Biochemist: The target is an ATPase from Alphaproteobacteria, or possibly one domain of it, and the starting design is a 66-residue minibinder.

Target sequence: MKQLAMMAGAATLFSGGAAQAAVIDAQAGGFEIREVVHVAAAPEKVWAAVVNVGGWWASSHTYSGSARNLTLEVKPGGCWCEAIPGGGVEHMRVVNIQPPKVLRLSGALGPLQTTGGAGHLTFALEPKDGGTALTVTYVFGGFQPGGFAALAAPVDGVLVEQVGRLKALAETGRAP

Starting binder: SDDEEAAIDLLNYLNQIRPILNFALAGPERVDAHLEGGEREAARAAVIEAAIRMIRRTTDEYRRRQ

Where do they meet?

Structural biologist: The binder's two helices lie across target loops carrying Y63 and P85, and helical segments around P111 and from A150 to G157. All structures and outcomes here are computed rather than measured, with each swap's effect inferred from how a model rates the predicted interface.

Biochemist: T58, in the binder's second helix, has no consistent contact with the target. What's the verdict on T58Q?

Structural biologist: Unfavourable, with weaker predicted binding. Glutamine only grazes target T114, which doesn't explain the decline. The starting design remains the parent, meaning the best design so far, on which the next variant is built.

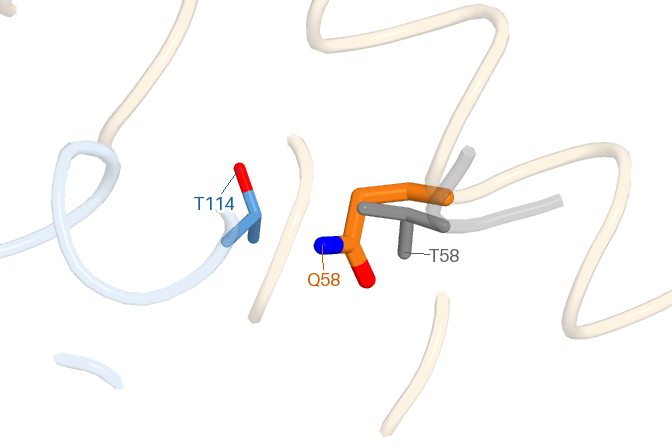
T58Q near target T114, with the old side chain gray, the new one orange and the target blue. In every panel, a dashed line is a polar contact in that particular model; the text follows the consensus of the predictions, so the two can differ.

Biochemist: In the first helix, N12 hydrogen-bonds to target P85's backbone, and F23 rests against target P111, L151, P154 and V155. Would skipping N12A with F23I mean missing a better binder?

Structural biologist: No, predicted binding declines. Alanine loses the hydrogen bond, and isoleucine keeps only target P154. It probably cannot span that hydrophobic patch as the ring does, though either swap could be responsible.

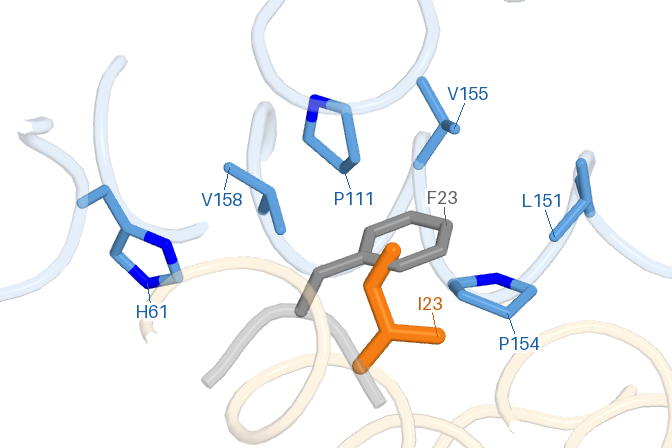
F23I among target P111, L151, P154 and V155.

Biochemist: R53, in the second helix, leans on target P145 and hydrogen-bonds to its backbone. True or false: R53K strengthens binding.

Structural biologist: False; modelled binding gets weaker. Lysine merely brushes target P145 and G146. The charge is unchanged, so arginine's reach or hydrogen-bonding geometry may be what counts.

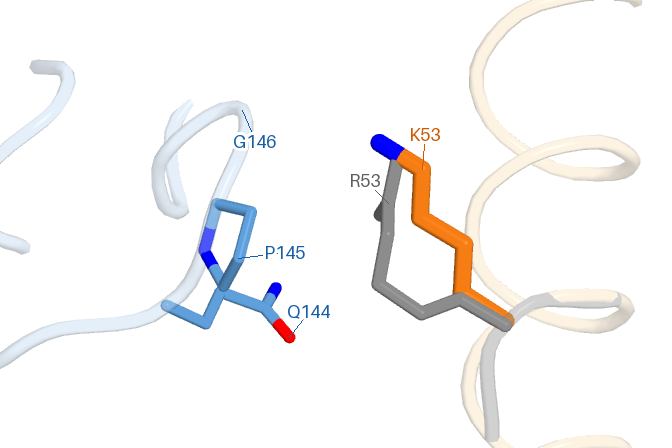
R53K beside target P145 and G146.

Biochemist: A43 and A46, also in the second helix, both skim target A150. Could A43L with A46M weaken the interaction?

Structural biologist: Yes, greatly, by the prediction. The binder can no longer be placed reliably, so its contacts are unknown. There may be too little room for a larger side chain at one or both positions.

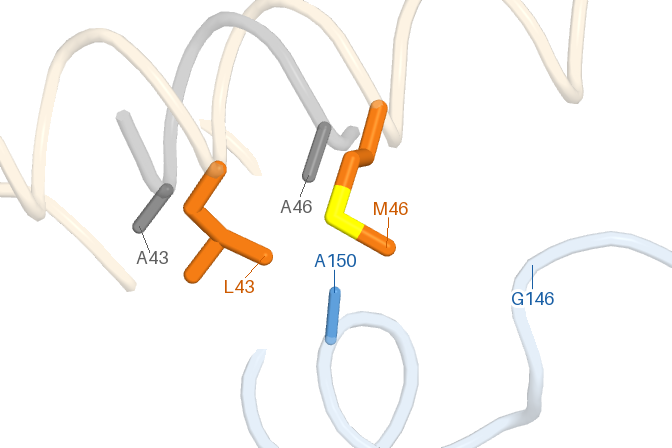
A43L and A46M near target G146 and A150.

Biochemist: In the first helix, R18 hydrogen-bonds to target Y63's backbone. R30 lies against target A153, D156 and G157, forming a salt bridge with the aspartate. What's the verdict on R18Q with R30M?

Structural biologist: Very unfavourable, with much weaker predicted binding and no dependable placement. Both swaps remove a positive charge, and methionine cannot form the salt bridge. Lost polar anchoring is plausible, but I can't divide the blame.

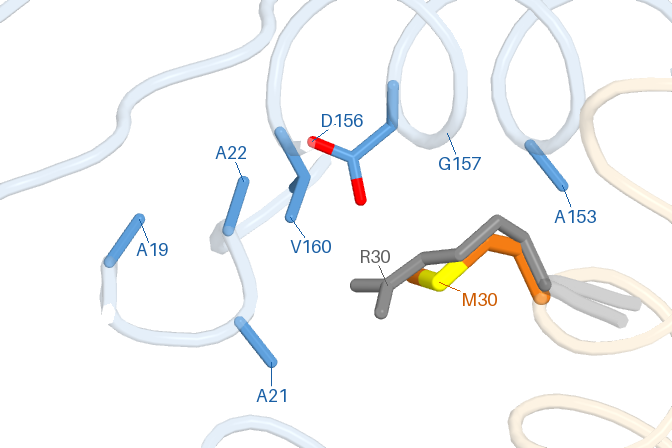
R30M beside target A153, D156 and G157.

Biochemist: L11, in the first helix, just reaches target P85. I'm tempted to drop L11V from the panel. Would I miss a better binder?

Structural biologist: No, it's expected to bind about the same. The shorter valine makes no lasting contact, suggesting that leucine's light touch contributes little.

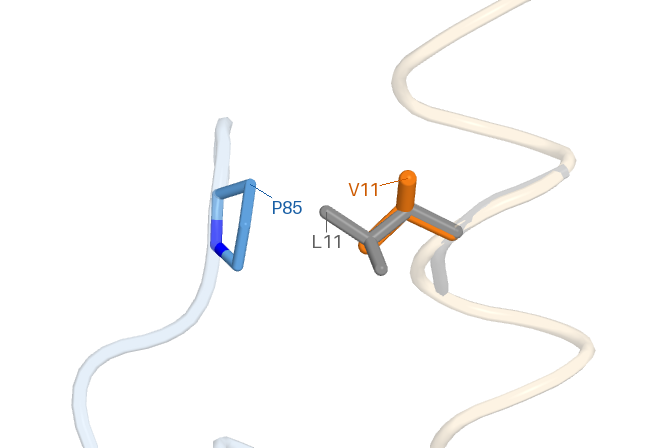
L11V near target P85.

Biochemist: Q16 and P19, both in the first helix, sit against target Y63. True or false: Q16M with P19V strengthens binding.

Structural biologist: True, predicted binding improves greatly, and this variant becomes the parent. Both new residues keep that contact, and V19 adds target P111. Binder R18 gains hydrogen bonds to the backbone of target S60 and T62, while binder M54 picks up target L151. Replacing proline, which lacks a backbone NH, may steady the helix, though this pair alone can't assign credit.

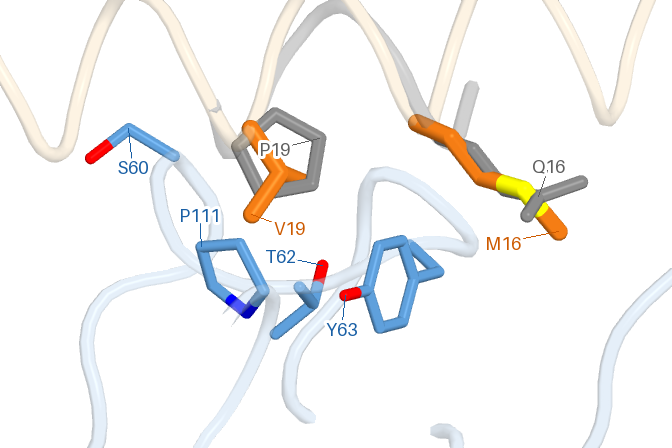
Q16M and P19V with target S60, T62, Y63 and P111.

Biochemist: A24, in the first helix, grazes target P154, while E39, in the second, has no regular partner. Could A24V with E39D weaken the interaction?

Structural biologist: Unlikely; it's predicted to stay similar, so neither swap is kept. Neither new residue holds a contact. Binder V31 and H34 gain contacts with target A153 and V23, respectively, and binder R57 loses a hydrogen bond to target T114, changes that may cancel out.

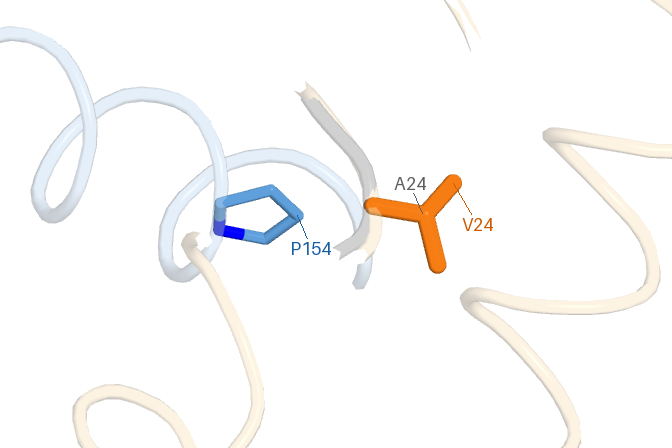
A24V near target P154.

Biochemist: N15, in the first helix, touches target Y63 and hydrogen-bonds to its backbone, while binder E39 is still unengaged. What's the verdict on N15W with E39K?

Structural biologist: Unfavourable, with weaker computed binding. Tryptophan spreads over target Y63, S64 and P85 but gives up the hydrogen bond, and binder R18 loses its bond to target S60. Extra surface may not repay those losses, although K39, which finds no partner, could matter through its reversed charge.

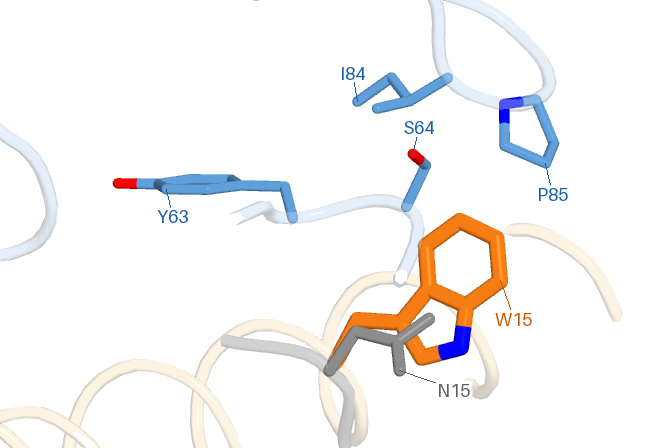
N15W beside target Y63, S64 and P85.

Biochemist: Binder M16 rests on target Y63, and R40, in the second helix, makes no stable contact. Would dropping M16Q with R40A mean missing a better binder?

Structural biologist: Yes, keep it; it's predicted to bind better and becomes the parent. The restored glutamine still meets target Y63, and A40 stays unengaged. Methionine appears dispensable, but the contacts don't show which swap helps or why.

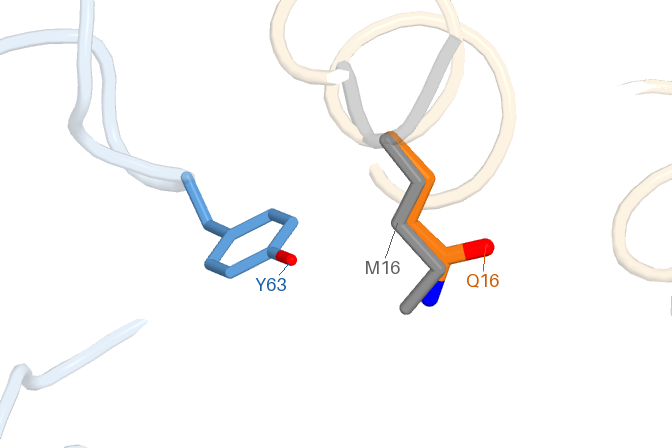
M16Q beside target Y63.

Biochemist: Binder V19 spans target Y63 and P111. True or false: V19P strengthens binding.

Structural biologist: False; predicted binding gets much weaker, which isolates valine's contribution. Proline touches both residues too, but binder R18 loses its hydrogen bonds to the backbone of target S60, T62 and Y63. Valine's advantage probably lies in a helix shape that positions the neighbouring arginine.

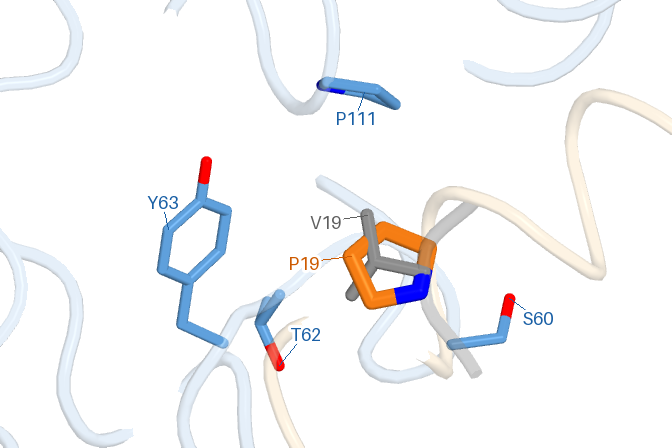
V19P with target S60, T62, Y63 and P111.

Biochemist: V47, in the second helix, sits on target P154. Could V47I weaken the interaction?

Structural biologist: Unlikely; it's predicted to strengthen it, making this the new parent. Isoleucine meets the same proline, and its extra carbon may give a snugger fit. The gain comes even though binder R18 loses its bond to target Y63.

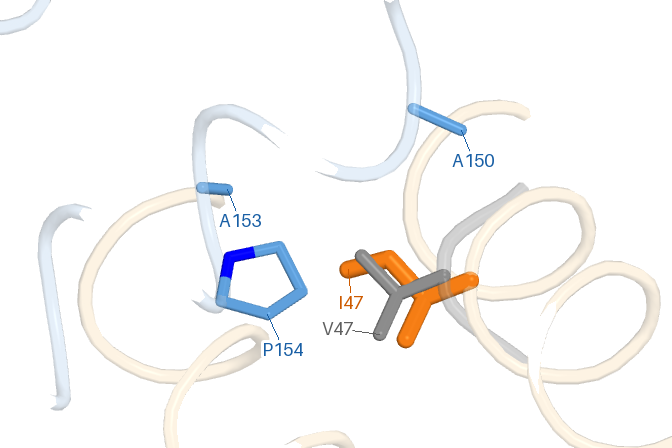
V47I near target A150, A153 and P154.

Biochemist: A33 and H34, late in the first helix, both brush target L4. What's the verdict on A33F with H34F?

Structural biologist: Strongly unfavourable: predicted binding is far weaker, and the binder's position becomes uncertain. The phenyl rings may crowd the target or disturb the end of the helix, but their effects can't be separated here.

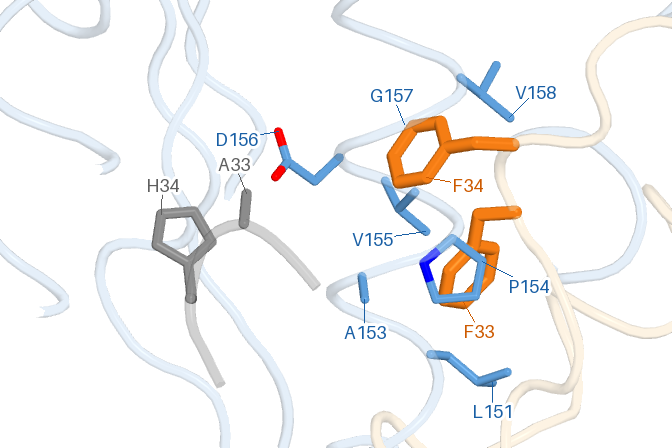
A33F and H34F laid onto the parent's pose, with target A153, P154 and D156.

Biochemist: V31, in the first helix, lightly touches target A153. Would leaving out V31H mean missing a better binder?

Structural biologist: No, drop it; modelled binding falls sharply. Histidine presses against target A153 and D156, and the binder shifts. Its R53 gains a hydrogen bond to target P145, but its I20 leaves target P111 and its R30 loses the salt bridge to target D156. The ring probably displaces that arginine.

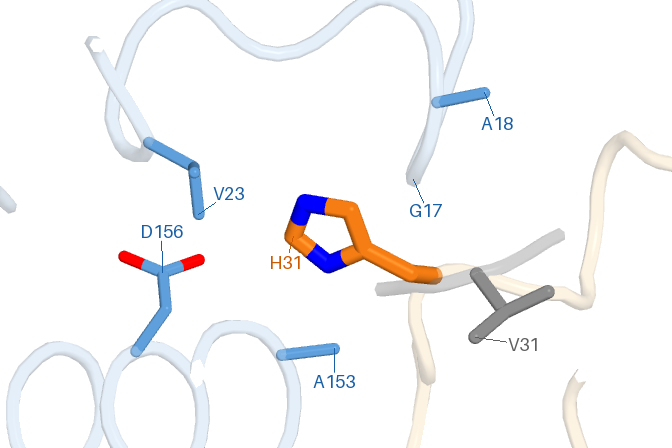
V31H beside target A153 and D156.

Biochemist: Back to binder A33 and its glancing contact with target L4. True or false: A33V alone strengthens binding.

Structural biologist: False; predicted binding is much weaker, with no trustworthy placement. Both variants that enlarge this alanine fare badly, suggesting a need for a small, helix-friendly residue.

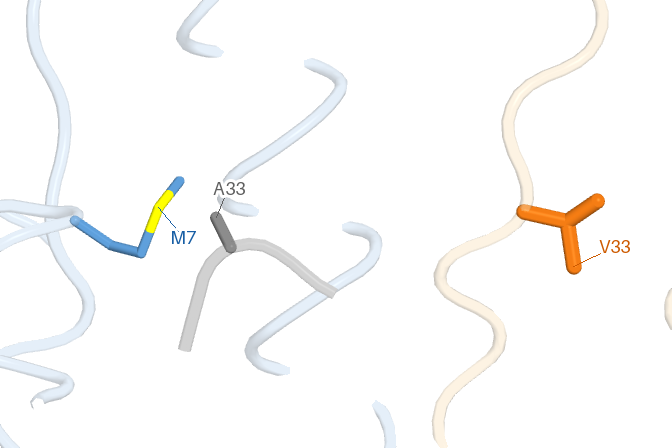
A33V laid onto the parent's pose, with target M7.

Biochemist: Which design comes out best overall?

Structural biologist: The one carrying P19V, R40A and V47I. Its interface is confidently modelled, and its predicted binding is far better than the starting design's.

Final binder: SDDEEAAIDLLNYLNQIRVILNFALAGPERVDAHLEGGEAEAARAAIIEAAIRMIRRTTDEYRRRQ

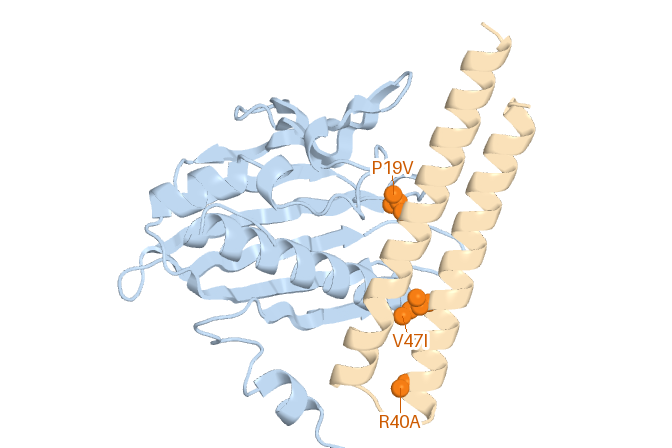
The final complex, with the target pale blue, the binder pale orange and side chains that differ from the start as orange spheres.

Biochemist: So what does this target want from a binder?

Structural biologist: The predictions favour a hydrophobic centre with polar anchors around it. The binder's aromatic F23 and nonpolar V19, I20, I47, A50 and M54 cover the patch formed by target P111, L151, P154 and V155. Single swaps support valine over proline at 19 and isoleucine over valine at 47.

Around that centre, binder N12, N15, R18 and N22 hydrogen-bond to the backbone of target loops, binder R57 bonds to target T114, and binder R30 pairs with target D156. Amides and arginines seem suited to these jobs, though the evidence comes from contacts and paired swaps. Arginine is also preferred to lysine at binder position 53, despite not being among the final contacts.

In the binder, the predictions argue against proline at 19, histidine at 31 and extra bulk at 33. They also disfavour enlarging A43 and A46 together, or replacing both R18 and R30 with neutral residues.